Design review of a nanobody against ribosomal protein L32

The target is 50S ribosomal protein L32 from Verrucomicrobiae, or possibly one domain of it: MATTQERNQNRSRPTKSNSERRKRQAVHRKRLVALGMDEAVVALMSSKDVRDKLKRPAKVAKEFADKK

The starting binder is a nanobody (VHH) of 120 residues: QVQLQESGGGLVQPGGSLRLSCAASGSDFTRYIMGWYRQAPGKQREQVATINDGGRTIYADSVKGRFTISRDNAKNTVYLQMNSLKPEDTAVYYCNAPYLGYDASNPNSWGQGTQVTVSS

A model of the two together, with the target as the first chain:
């Protein structure tokens, strides 16, 4: 078998650029703040935690409804 | 479940210092984002200082340079060192774990807090 380009992961589909990834992450953080989370907390969360929180937006809104 | 207990409040003169403590019990809190908040009579509760598990911090503009948040993960404790206190710092101060203060049962809820009064 040839030393083949099947190990070449760029074949299947284009990946998002770093710029697009940062823009999407900024939108996600803005969404959490709009749901009631503090800006400081959201700014200190990891990207993964931000995405995990957004999996349940109604729960986030309920959790933080009393934070004024 | 995490339980939080604030302490260290009191009456102090302007320019004085206080250190607040927030002891956590129950779960390992080393991965939590922790925060200090305050509420003066007739005002909305506001963020004062926040610290993540890596030690990064964010302060409210009104306290920058005067207050320092820190954590001691071995003791499950968060501190707020308050220097150069002003009368406008008078409030009930609350500790909270808003990022993961919820688990299976309850949302982030506020405890009783600790009163800080800055008065001549």
């Amino acid at each position: 078998m040839a030393t083949t380009q099947e190990r070449n992961q760029n074949r299947s589909r284009p990946t998002k650029s770093n710029s697009e990834r940062r823009k999407r992450q900024a939108v996600h953080r803005k969404r959490l703040v709009a749901l009631g989370m503090d800006e400081a907390v959201v700014a200190l969360m990891s990207s993964k935690d931000v995405r995990d929180k957004l999996k349940r937006p109604a729960k986030v809104a309920k959790e933080f409804a009393d934070k004024k | 479940q995490v339980q939080l207990q604030e302490s260290g409040g009191g009456l102090v003169q302007p320019g004085g210092s206080l250190r607040l403590s927030c002891a956590a019990s129950g779960s390992d809190f080393t991965r939590y984002i922790m925060g200090w908040y305050r509420q003066a009579p007739g005002k909305q509760r506001e963020q004062v200082a926040t610290i993540n598990d890596g030690g990064r911090t964010i302060y409210a503009d009104s306290v920058k340079g005067r207050f320092t948040i820190s954590r001691d993960n071995a003791k499950n404790t968060v501190y707020l060192q308050m220097n150069s206190l002003k009368p406008e710092d008078t409030a009930v101060y609350y500790c909270n774990a808003p990022y993961l203060g919820y688990d299976a049962s309850n949302p982030n809820s506020w405890g009783q807090g600790t009163q800080v009064t800055v008065s001549s």

The starting design sits on a largely hydrophobic stretch of the target, made up of helical A40, V41 and L44 and the loop residue M45, with the acidic D38 and D49 at either end. Binder I33 in CDR1, T50, N52, R56 and I58 in CDR2, and P98 and Y99 in CDR3 cover it. From the binder's framework, Y37 hydrogen-bonds to target D38 and Q47 rests against target A40. Numbering runs sequentially along each chain and follows no antibody scheme. All structures and binding effects described here are computed, and none has been measured.

The first variant is R56M, in CDR2 of the starting design, where the arginine lies against target L44. Its predicted target engagement is comparable to that of the start, which remains the current lead. The methionine only grazes L44, so the arginine's contact and charge seem to contribute little.

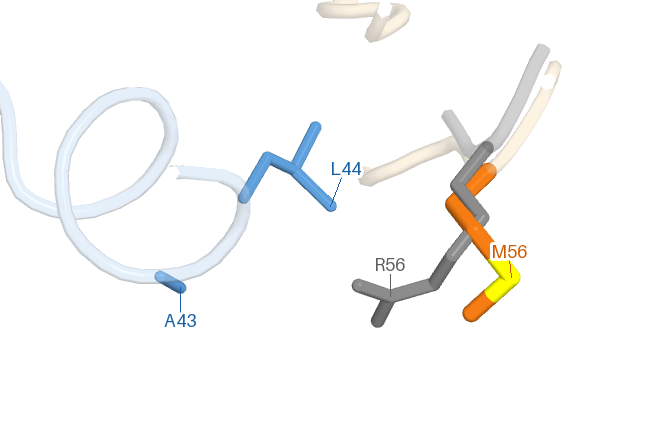
R56M beside target A43 and L44, with the old side chain in gray, the new one in orange and target residues in blue. Throughout, dashed lines are the polar contacts of just the one model drawn; only those that persist from model to model count as bonds in the text.

T50F replaces a small CDR2 threonine that sits against target A40 and L44. The predicted affinity trails that of the current lead, and the replacement is dropped. The variant has no reliably modelled pose, so its contacts are unknown. A phenyl ring may simply be too large for the space between the nanobody and the target helix.

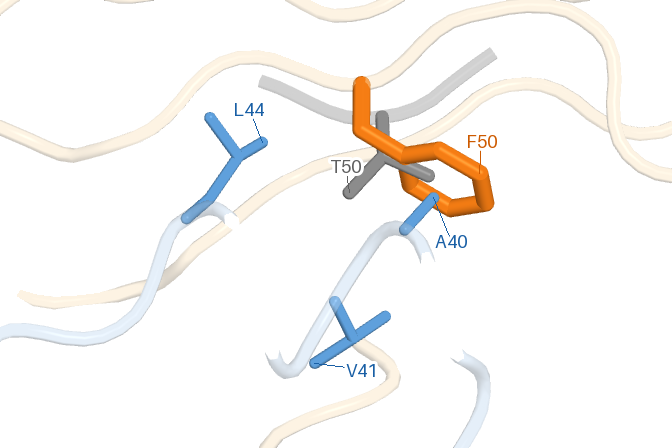
T50F with target A40, V41 and L44.

R56K trades the arginine on target L44 for the other long, positively charged side chain. It is predicted to leave binding about as it is, and the arginine stays. Like methionine, lysine makes only glancing contact with L44, and retaining the charge brings no evident advantage over removing it.

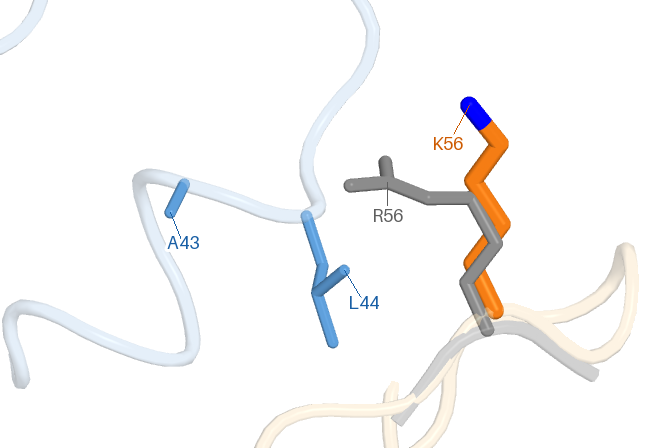
R56K with target A43 and L44.

N52L changes a CDR2 asparagine that both touches target L44 and hydrogen-bonds to its backbone. In the prediction this is a large loss for binding, and it is not kept. The variant cannot be placed on the target with confidence. Leucine is close to asparagine in size, but its side chain cannot form hydrogen bonds, which suggests that the bond to the target backbone helps hold CDR2 in position.

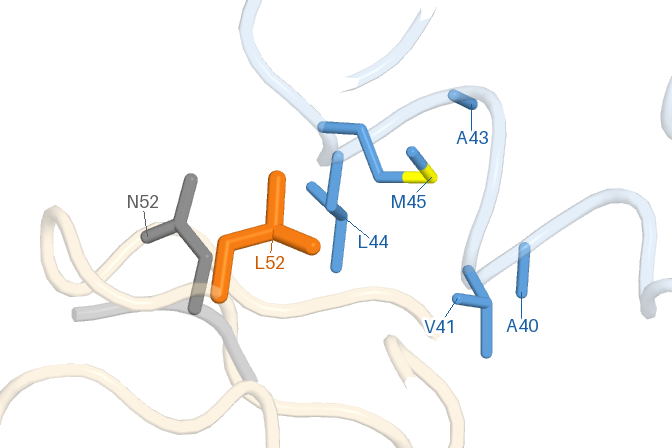
N52L, laid onto the earlier design's pose, with target A40, V41, A43, L44 and M45.

Y99D removes a CDR3 tyrosine that lies against target M45 and D49 and hydrogen-bonds to the latter. Computed affinity is maintained, and the current lead is unchanged. The aspartate gives up those contacts and forms a backbone hydrogen bond to target K53, while binder Y37 loses its packing against target D38. The new bond may offset the losses, or the lost contacts may be worth little.

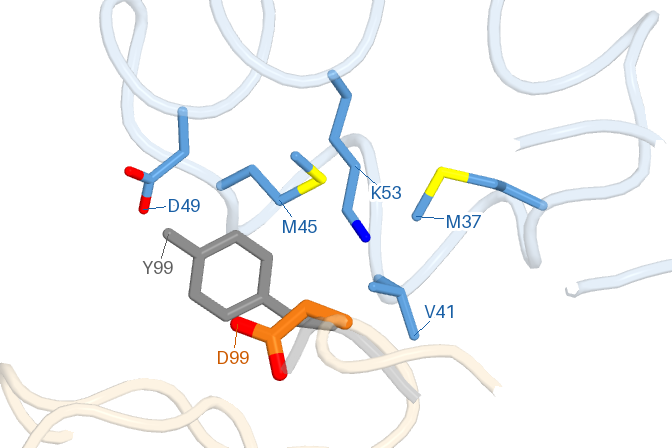
Y99D with target M37, V41, M45, D49 and K53.

P98Y replaces the neighbouring CDR3 proline, whose only partner is target V41. Predicted target engagement improves, and this variant becomes the current lead, so the following variants carry Y98. The tyrosine keeps the V41 contact, extends to target M37, K53 and F64, and hydrogen-bonds to K53 and E63. Elsewhere, binder R31 gains a salt bridge with target D49, and the backbone of binder G101 bonds to K53. The likely explanation is that tyrosine suits a mixed surface, offering a ring to the hydrophobic side chains and a hydroxyl to the charged ones. Removing the proline may also let CDR3 settle differently.

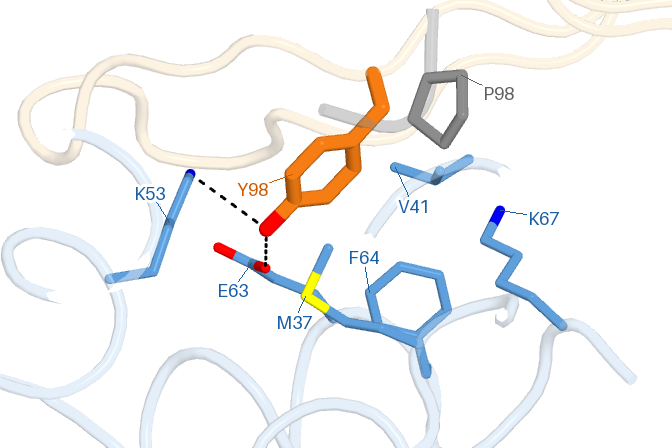
P98Y with target M37, V41, K53, E63, F64 and K67.

R56F puts an aromatic ring in place of the arginine that still leans on target L44. The modelled affinity roughly equals that of the current lead, and the replacement is not adopted. Phenylalanine is a natural partner for leucine in general, but here it hardly reaches L44, which probably explains why its hydrophobicity adds nothing.

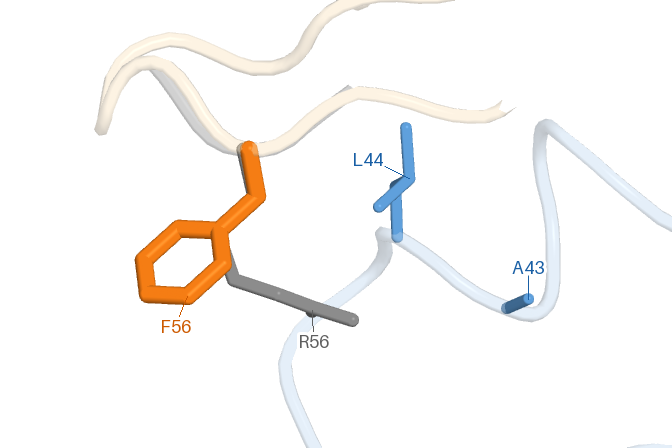
R56F with target A43 and L44.

T30S removes a methyl group from a CDR1 residue that has no consistent contact with the target. It leaves predicted binding essentially unchanged, and the threonine is retained. Serine finds no stable partner either, as seems reasonable for a conservative replacement outside the interface.

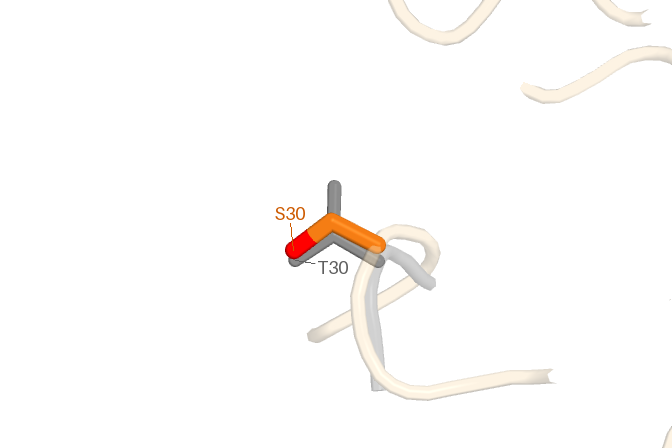
T30S, with no target residue close enough to be drawn.

G101P replaces the CDR3 glycine whose backbone hydrogen-bonds to target K53. For predicted binding it is a non-event, and the glycine stays. The proline only brushes K53. The salt bridge from binder R31 to target D49 disappears, as does the contact of binder L100 with target M45. A more constrained backbone could account for these shifts, but the contacts do not explain why they cost so little.

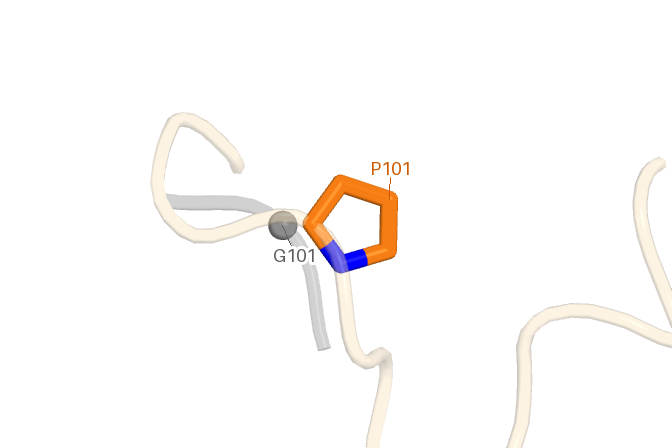
G101P, with no target residue near enough to be shown.

I33F enlarges the CDR1 residue that sits on target V41, L44 and M45. Expected affinity holds at about the same level, and the current lead stands. Phenylalanine meets the same hydrophobic residues, although binder R31 loses its salt bridge and binder Y99 and G101 lose their backbone bonds to target K53. The patch appears to accept a larger hydrophobe, perhaps with extra burial making up for the lost polar contacts.

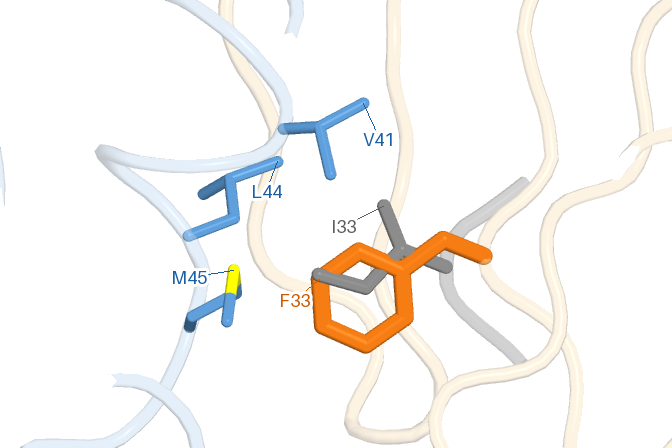
I33F with target V41, L44 and M45.

T57S trims a CDR2 threonine that only skims target L44. Modelled engagement is comparable to that of the current lead, and the replacement is not carried forward. Serine is just as marginal a contact, and binder N52 no longer packs against L44. This fits the idea that N52 matters more for its hydrogen bond than for its packing.

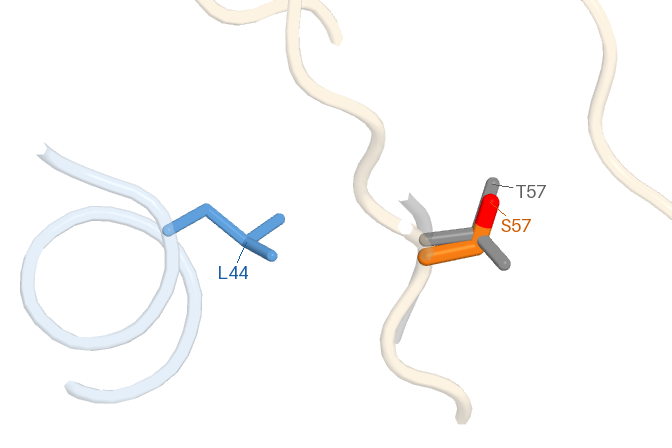
T57S with target L44.

P107H changes a proline late in CDR3 that rests against target E63. The predicted affinity about matches that of the current lead, which keeps its proline. Histidine touches target K59 and E63 and hydrogen-bonds to E63 through both backbone and side chain, while binder Y98 loses its own bond to E63. One interaction with this glutamate may be displacing another, for no net gain.

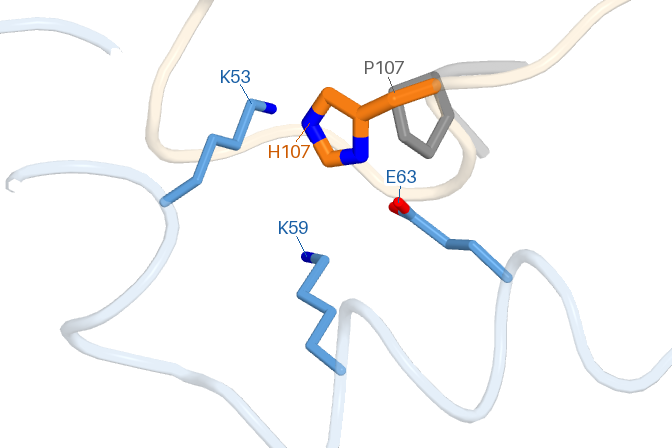
P107H with target K53, K59 and E63.

R56V swaps the arginine on target L44 for a short, branched hydrophobe. Binding is predicted to stay much as it is, and the variant is set aside. Valine preserves the L44 contact, and binder Y102 picks up a hydrogen bond to the backbone of target D52 without evident benefit. With methionine, lysine, phenylalanine and valine all neutral, position 56 looks like a permissive edge of the interface.

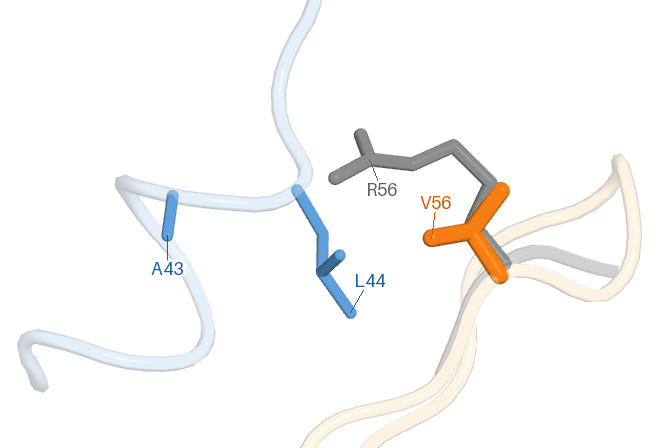
R56V with target A43 and L44.

Y99W enlarges the CDR3 tyrosine, which in the current lead holds target K53 through a backbone hydrogen bond. This is a loss for predicted binding, and it is dropped. Tryptophan makes the same backbone bond, so the contacts do not explain the result. Since the smaller aspartate is tolerated in the starting design, the bulky indole may be hard for the loop to accommodate, though the two variants also differ at position 98.

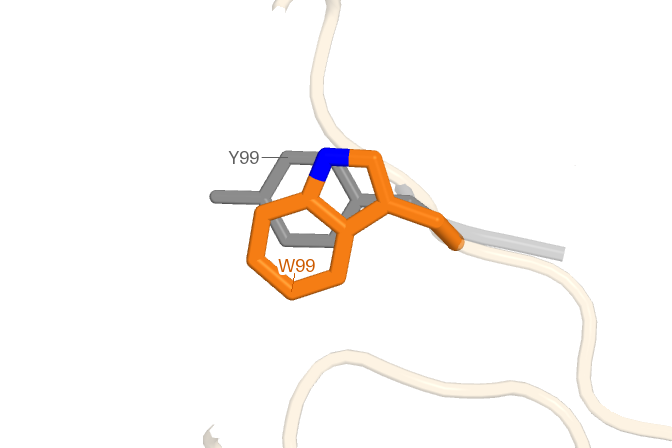
Y99W, with no target residue close enough to be drawn.

T50V exchanges a hydroxyl for a methyl on the threonine facing target A40 and L44. Computed affinity is maintained, and the threonine remains. Valine touches the same residues, while binder Q47 loses its contact with A40. Taken with T50F, this suggests that size matters more than the hydroxyl at position 50.

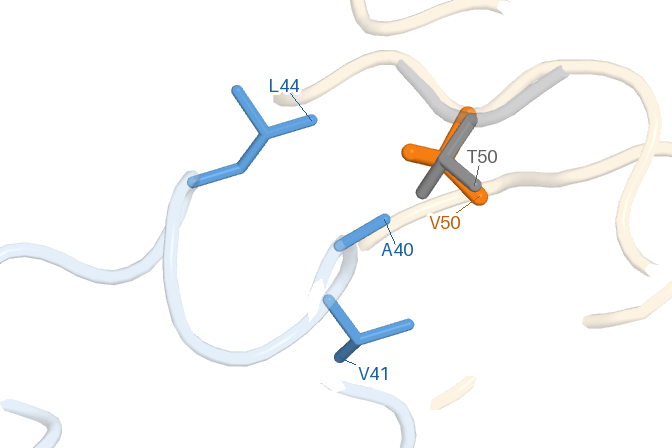
T50V with target A40, V41 and L44.

P107N puts a small amide in place of the CDR3 proline lying against target E63. Predicted target engagement improves greatly, and the variant becomes the current lead. Asparagine stays against E63 and adds a backbone hydrogen bond to it. Nearby, the backbones of binder D103 and S105 now bond to target K59, and binder N106 settles against E63. Replacing proline frees a backbone NH and relaxes the loop, but histidine does that too without a gain. The difference may be that asparagine lets the surrounding loop lie along the target helix while leaving the bond from binder Y98 to E63 intact.

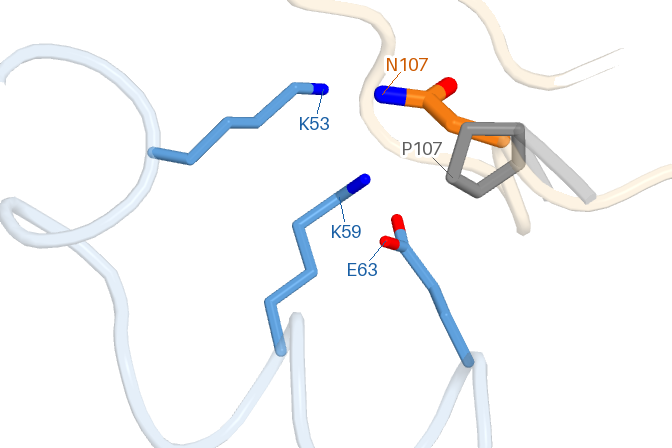
P107N with target K53, K59 and E63.

The best design overall is P98Y/P107N, which is predicted to bind far better than the start and has a confidently modelled interface. Its sequence is: QVQLQESGGGLVQPGGSLRLSCAASGSDFTRYIMGWYRQAPGKQREQVATINDGGRTIYADSVKGRFTISRDNAKNTVYLQMNSLKPEDTAVYYCNAYYLGYDASNNNSWGQGTQVTVSS

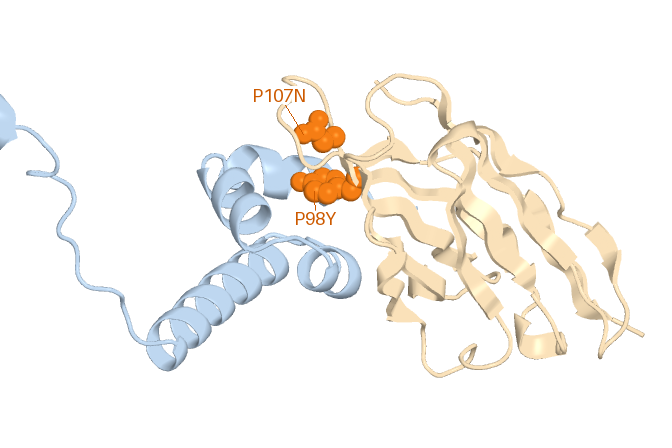
The whole final complex, with the target in pale blue, the binder in pale orange and the P98Y and P107N side chains as orange spheres.

The predictions favor a binder that covers two parts of this target. On the hydrophobic patch of target A40, V41, L44 and M45, they favor a hydrophobe at binder position 33 (isoleucine or phenylalanine), a small branched residue at 50 (threonine or valine), and asparagine at 52 to bond to the L44 backbone. Binder Y37, Q47 and I58 also contact this end of the site, but no variant tests them. The replacements tried at 30, 56 and 57 make little difference.

The predicted gains come from CDR3 engaging the more charged helical surface of target K53, K59, E63 and F64. Here the favored residues are tyrosine at binder position 98, which spans both parts of the site, and asparagine at 107, with the loop's backbone supplying hydrogen bonds to K53, K59 and E63. The predictions argue against phenylalanine at 50, tryptophan at 99 and, most strongly, trading the hydrogen-bonding amide at 52 for leucine.